# A nanobody at the surface of toxin HicA

The target is the toxin HicA: MPKLPVVSAKQLIKILKDLEFVETRQKGSHKFFKHADGRVTSVPFHSGDLGKGLLRKILNQIKISPEELRKLIEK

The starting nanobody, numbered sequentially along its chain, is: EVQLVESGGGLVQPGGSLRLSCAASGFTGKKNAMGWFRQAPGQEREFVAWIPQKISFEYYSDSAKGRFTISRDNAKNTVYLQMNSLKPEDTGVYFCAKIEIIDGELEFEISWGQGTQVTVSS

The predicted pose of the binder on its target:
Amino acid sequence: MPKLPVVSAKQLIKILKDLEFVETRQKGSHKFFKHADGRVTSVPFHSGDLGKGLLRKILNQIKISPEELRKLIEK
Amino acid sequence: EVQLVESGGGLVQPGGSLRLSCAASGFTGKKNAMGWFRQAPGQEREFVAWIPQKISFEYYSDSAKGRFTISRDNAKNTVYLQMNSLKPEDTGVYFCAKIEIIDGELEFEISWGQGTQVTVSS
């Protein structure tokens, strides 16, 4: 299993915007994002690092591998 | 008015290669991301590859990773898809797509080309 980087919600939200996801709404503690190609995801709106299980779910929804995420963070 | 013209499709044997081109004109927006989608007969249009406008990062569907490469020539307003190691399941019509994100509106518009046929058959 590829190693999953540690990221915060803020970092992931910036990455989503860099990948042309648009925030569509916020509901409770989550921000919702949509891409023109139909991909959707939601991100918890808090200051800490994302749990690995949740991060894996989000990456699967946006079709980004852990390796690709690592490259986006290092930018 | 945005116009997207695809070319480079054709008939190729399994294991072969094709290079698709998408020439774009009439762009009025400042944020322009482009990509490729494909549609096999009787199937929904599916994502293949994307090249963001804001960052230097290309990404691909699981089926495209390792075999396809998206690139852009900004001087020619052209996006390319280099397809290697083609398989029969890659057969379909390949569409170029362009989005414009309207920052203050939380909206996007998508423009499609007419498509170019790719057939992988022995």

All structures and binding effects described here, however plausible, are computed rather than measured.

## CDR3 position 108 and the CDR2 side chains

Step 1 makes the nanobody swaps Glu58→His + Phe108→Tyr, and the variant underperforms in silico. Phe108 originally rests against HicA's Val22, Lys34, His35 and Ala36, while Glu58 has no lasting partner. The variant cannot be placed reliably, so contacts do not explain the loss. The starting design remains the current lead.

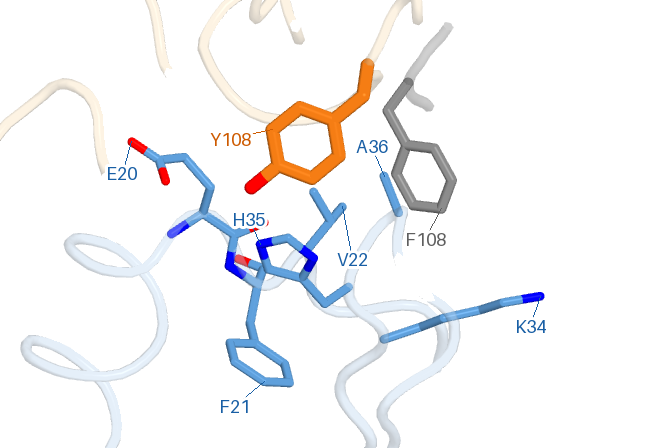
Phe108→Tyr, with the old side chain gray, the new one orange, and target residues including Val22, Lys34 and His35 blue. Here and below, any dashes link polar atoms that lie close in one sampled model; the text goes by what most predictions agree on, which may be fewer bonds.

Step 2 tries Ile55→Gly + Phe108→Met, and the modelled interaction gets weaker. Glycine removes the side chain that lay against target Asp18 and makes the backbone more flexible, while methionine replaces a rigid ring. Either could be costly, but the new arrangement is uncertain.

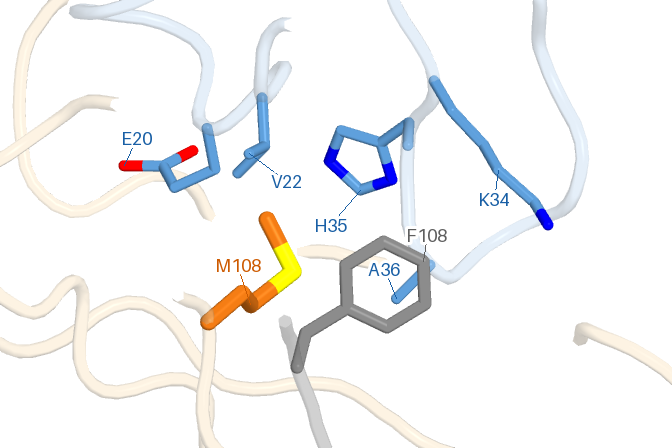
Phe108→Met beside target Val22, Lys34, His35 and Ala36.

In step 3, Trp50→Lys + Ile101→His + Phe108→Tyr + Ile110→Met underperforms in silico. All four original residues touch HicA: Trp50 hydrogen-bonds to its Glu20 and leans on its His35, while the isoleucines meet its Glu20, Val22 and Ala36. No dependable pose emerges, and no single swap can be blamed.

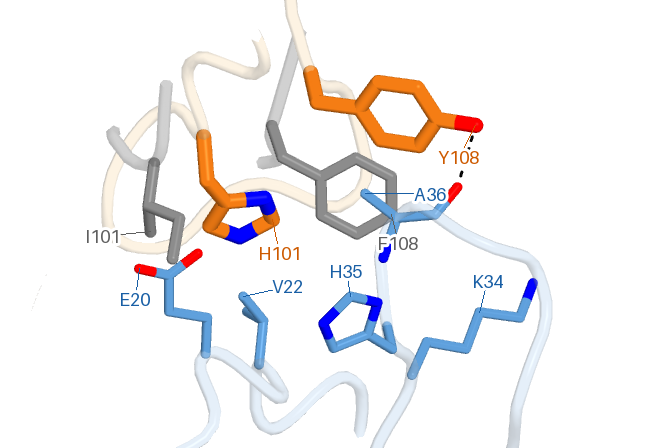
Phe108→Tyr + Ile101→His near target Glu20, Val22 and His35.

With Phe57→Val + Phe108→Asp, step 4 weakens the modelled interaction. Phe57 normally lies against target Leu19, Ile64, Glu68 and Leu72, a largely nonpolar patch. Valine may cover too little of it, and aspartate may be costly to bury at 108, though the variant's placement is unresolved.

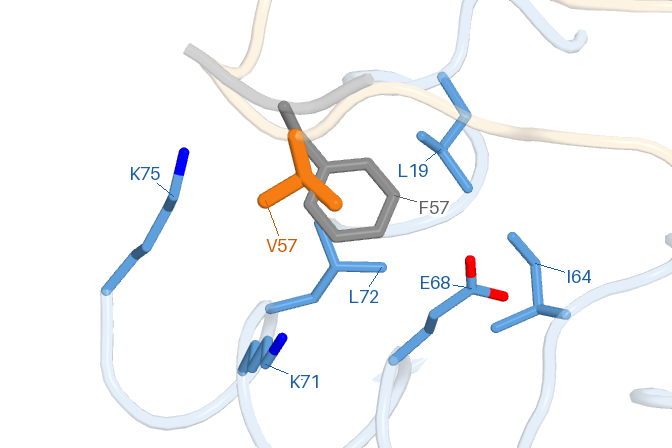
Phe57→Val, overlaid on the earlier pose, with target Leu19, Ile64, Glu68 and Leu72.

Step 5 combines Gln53→Ala + Ile99→Leu + Leu106→Lys + Phe108→Met and performs about as well as the current lead in silico. Ala53 preserves a backbone hydrogen bond to target Glu20, and Met108 reaches the same partners as phenylalanine. Leu99 keeps target Glu20 but loses Ala36, while position 106 still only grazes HicA. The interface changes little, and these swaps are not kept.

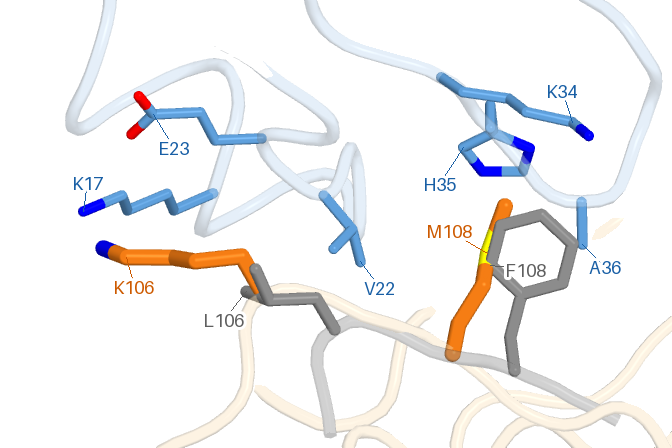
Phe108→Met + Leu106→Lys near target Val22, Glu23 and His35.

Step 6, Pro52→Val + Phe57→Leu, underperforms in silico. Pro52 only brushes target Asp18, Leu19 and Glu20, but its ring may hold CDR2 in shape. Leucine also offers the nonpolar patch less surface than Phe57. Without a trustworthy pose, both explanations remain conjecture.

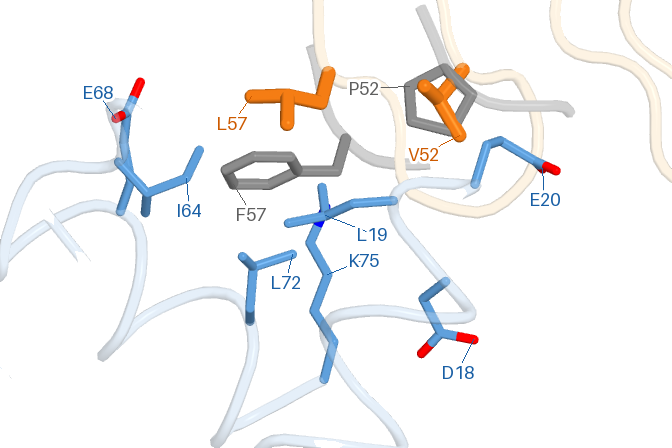
Pro52→Val + Phe57→Leu with target Leu19, Glu20, Ile64 and Leu72.

Step 7 makes Phe108→Tyr alone, and the modelled interaction is essentially unchanged. Tyrosine keeps target Val22, Lys34 and Ala36, though not His35. Since the hydroxyl is tolerated, the loss in step 1 probably involves Glu58→His, alone or in combination. The current lead retains Phe108.

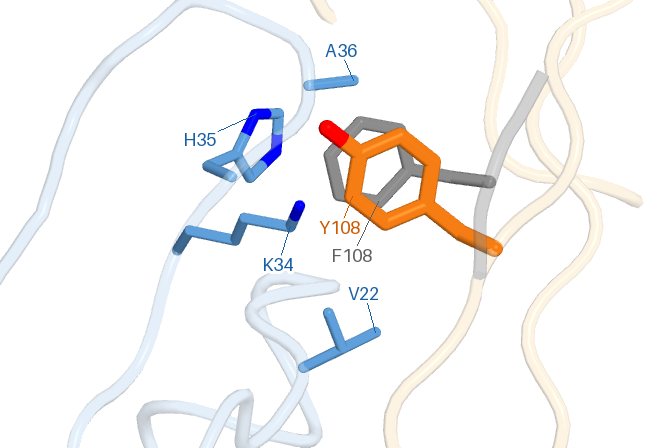
Phe108→Tyr against target Val22, Lys34, His35 and Ala36.

## CDR2 and the surface around target Asp18 to Glu20

In step 8, Gln53→Lys + Phe57→Ile comes out roughly level in silico and is not adopted. Lysine could preserve the backbone bond to target Glu20, and isoleucine is still nonpolar. The pose is too uncertain, however, to show why this pair is tolerated.

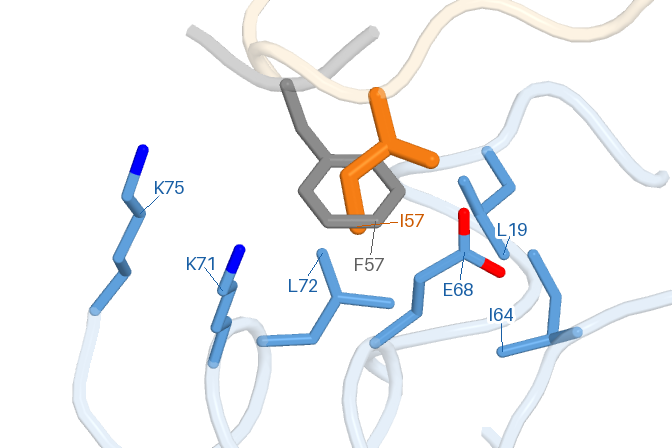
Phe57→Ile near target Leu19, Ile64, Glu68 and Leu72.

Step 9 introduces Trp50→Pro + Glu107→Ser, giving a weaker modelled interaction. Proline cannot donate tryptophan's hydrogen bond to target Glu20 or offer a broad ring to target His35. Glu107 merely skims target Val22, so losing Trp50 is the likelier cause, although no reliable structure confirms it.

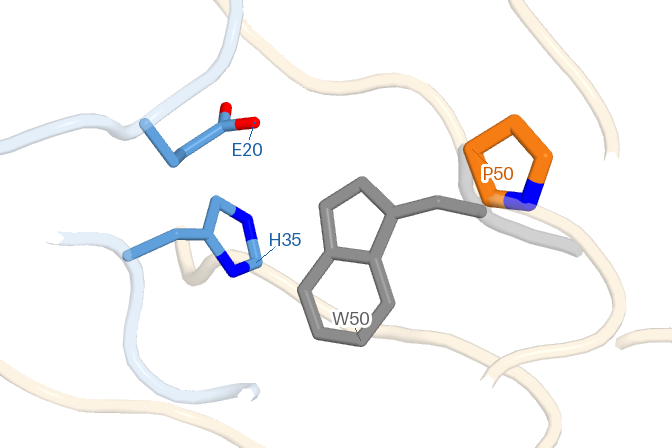
Trp50→Pro, overlaid on the earlier pose, with target Glu20 and His35.

Lys54→Gln, in step 10, leaves the modelled interaction about the same. Lys54 lightly touches target Lys17, Asp18 and Glu20, whereas glutamine settles against Asp18 and makes a backbone hydrogen bond to Glu20. These closer contacts bring no clear predicted benefit.

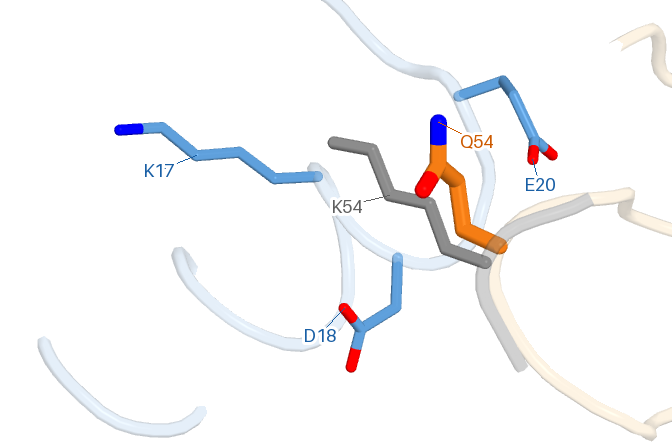
Lys54→Gln beside target Lys17, Asp18 and Glu20.

Step 11 tries Lys54→Arg, which also roughly matches the current lead in silico. Arginine turns a glancing contact into a salt bridge with target Asp18. The attraction may only repay the cost of displacing water and ordering a long side chain. Lys54 stays.

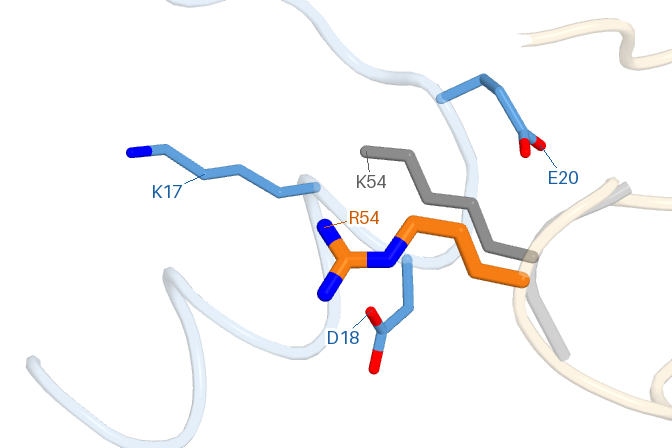
Lys54→Arg beside target Lys17, Asp18 and Glu20.

Step 12 pairs Trp50→Leu + Pro52→Lys, and the modelled interaction weakens. Leucine is hydrophobic but lacks the ring NH that bonds to target Glu20, and lysine removes proline's backbone restraint. Their effects cannot be separated, and the new contacts are unclear.

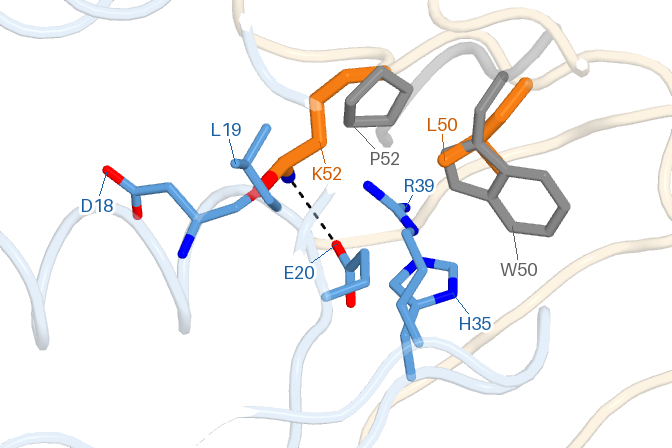
Trp50→Leu + Pro52→Lys near target Asp18, Glu20 and His35.

In step 13, Pro52→Glu + Phe108→Met underperforms in silico. No convincing pose is found, but a carboxylate at 52 could be repelled by target Asp18 and Glu20. Methionine is tolerated in step 5, and chemically different replacements of Pro52 all accompany losses, so altered loop shape is the more general inference.

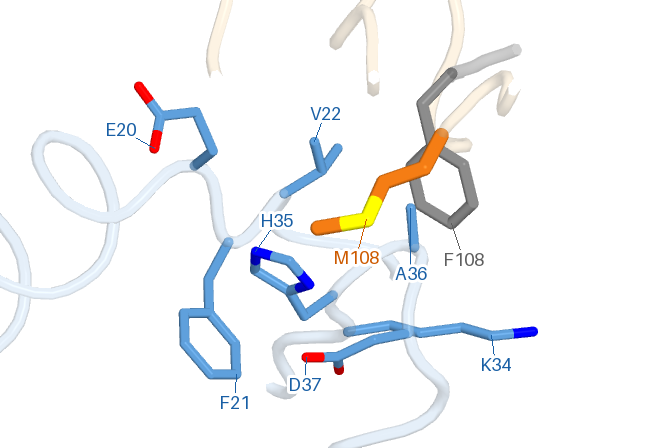
Phe108→Met, overlaid on the earlier pose, with target Val22, His35 and Ala36.

## Position 57 and the surface around target Glu68

Step 14 makes Phe57→Arg + Phe108→Met and outperforms the current lead in silico by a wide margin. Where Phe57 made nonpolar contacts, Arg57 forms a salt bridge with target Glu68 and a hydrogen bond to the backbone of target Lys63. Its long, positively charged side chain carries several hydrogen-bond donors, which suits both partners. Met108 lies against target Glu20 and Val22, leaving Phe108's other partners.

The pose also shifts. The nanobody's Tyr59 gains a hydrogen bond to the Lys63 backbone, and its Phe37 moves from target Asp37 to Ala36. Its Ile55 and Ile99 lose target Asp18 and Ala36, respectively. Arg57 is a plausible driver, since earlier Met108 variants bring no gain, but neither swap is tested alone. Both enter the current lead.

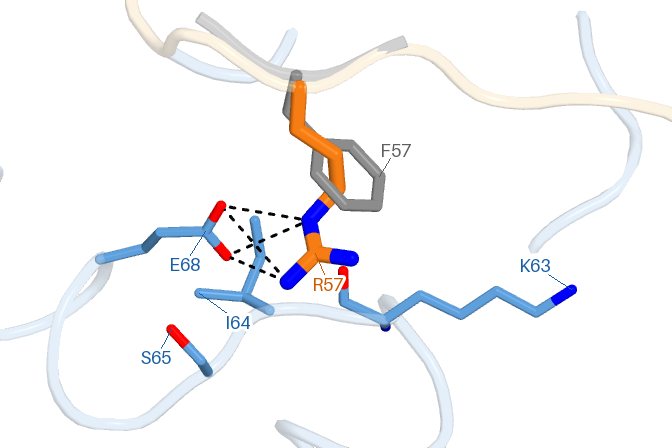
Phe57→Arg, with the old binder overlaid on the new pose, near target Lys63, Ile64 and Glu68.

## The loops around target Glu20

Step 15 applies Gln53→Ala alone, and the modelled interaction gets stronger. The backbone bond to target Glu20 survives, as it needs no glutamine side chain. The nanobody's Trp50 now also presses against Glu20, while its Leu106 loses target Glu23. A smaller residue may let CDR2 settle better in this pose; in step 5, other swaps and a different background could have hidden any benefit. Ala53 is carried forward.

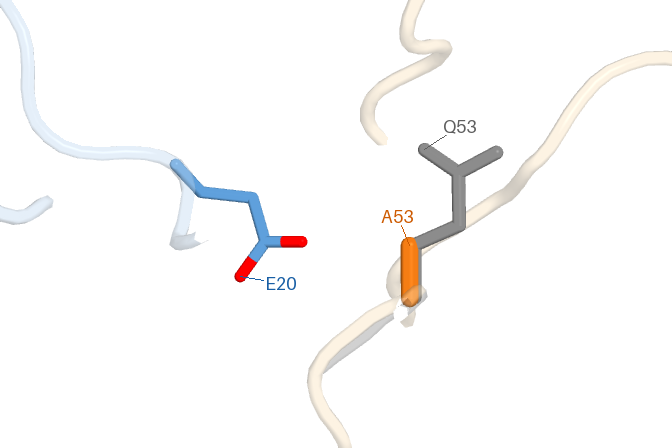
Gln53→Ala beside target Glu20.

With Pro52→Tyr + Glu105→Lys, step 16 underperforms severely in silico. Pro52 only grazes target Glu20, and Glu105 has no stable partner, so lost contacts explain little, and the variant has no well-defined pose. Disturbed CDR2 geometry again seems plausible, although the charge reversal at 105 may contribute.

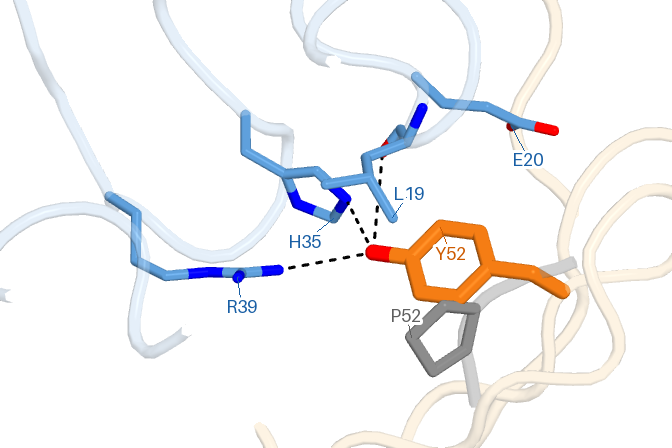
Pro52→Tyr near target Leu19, Glu20, His35 and Arg39.

Step 17 brings Gly29→Val + Ala33→Gly + Ile99→Lys + Asp103→Glu, which outperforms the current lead in silico. Ile99 has no persistent contact by this stage, whereas Lys99 lies against target Glu20. Gly33 only skims that glutamate, which Ala33 touched more closely. Removing the methyl group may make room for a complementary positive charge, though no salt bridge is seen. Positions 29 and 103 still lack steady contacts, and the nanobody's Met108 picks up target His35 and Ala36. All four swaps are kept, and the credit belongs to the set.

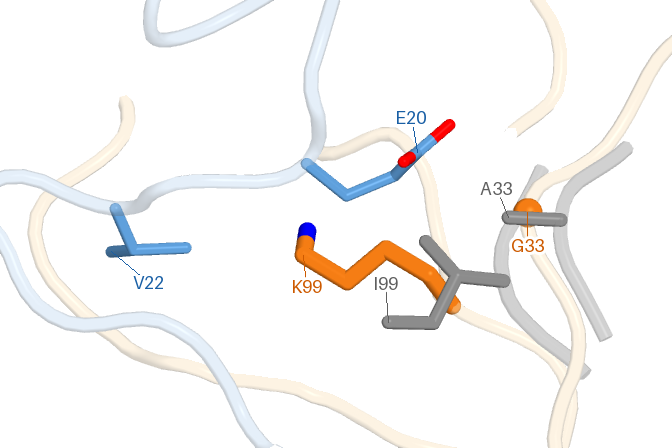
Ile99→Lys + Ala33→Gly near target Glu20 and Val22.

## The whole interface

The best design carries Gly29→Val + Ala33→Gly + Gln53→Ala + Phe57→Arg + Ile99→Lys + Asp103→Glu + Phe108→Met. It far outperforms the starting nanobody in silico, and its interface is predicted with confidence.

Its sequence is: EVQLVESGGGLVQPGGSLRLSCAASGFTVKKNGMGWFRQAPGQEREFVAWIPAKISREYYSDSAKGRFTISRDNAKNTVYLQMNSLKPEDTGVYFCAKKEIIEGELEMEISWGQGTQVTVSS

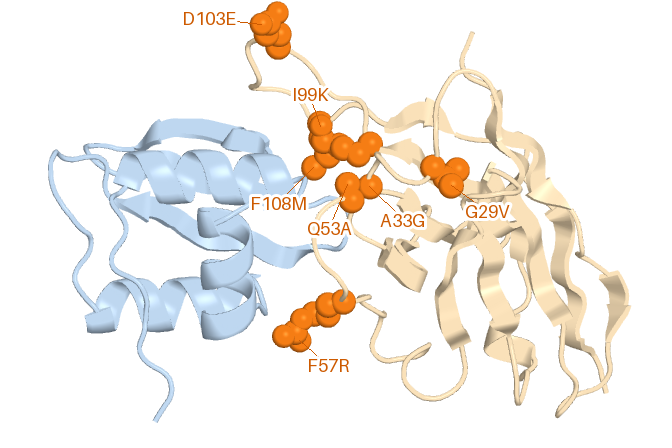
The final complex, with HicA pale blue, the nanobody pale orange, and side chains that differ from the start as orange spheres.

The predictions favor a binder that surrounds HicA's Glu20. Trp50 supplies a broad ring and hydrogen bonding to target Glu20 and His35, and a small Ala53 bonds to Glu20 through the backbone. Lys99, introduced together with Gly33, places a positive side chain alongside.

Near target Glu68 and Lys63, the predictions favor a long, positive hydrogen-bond donor at 57, supported by Tyr59. Lys54 pairs with target Asp18 in the final model. Nonpolar side chains complete the interface: Ile55 on target Leu19 and Leu72, Met108 on target Val22, His35 and Ala36, and framework Phe37 and Phe47 on target Ala36 and Asp37, respectively.

The predictions argue against replacing Trp50 or Pro52, and more tentatively against glycine at 55 or aspartate at 108. Each of these warnings rests on combined swaps, so none is an isolated effect.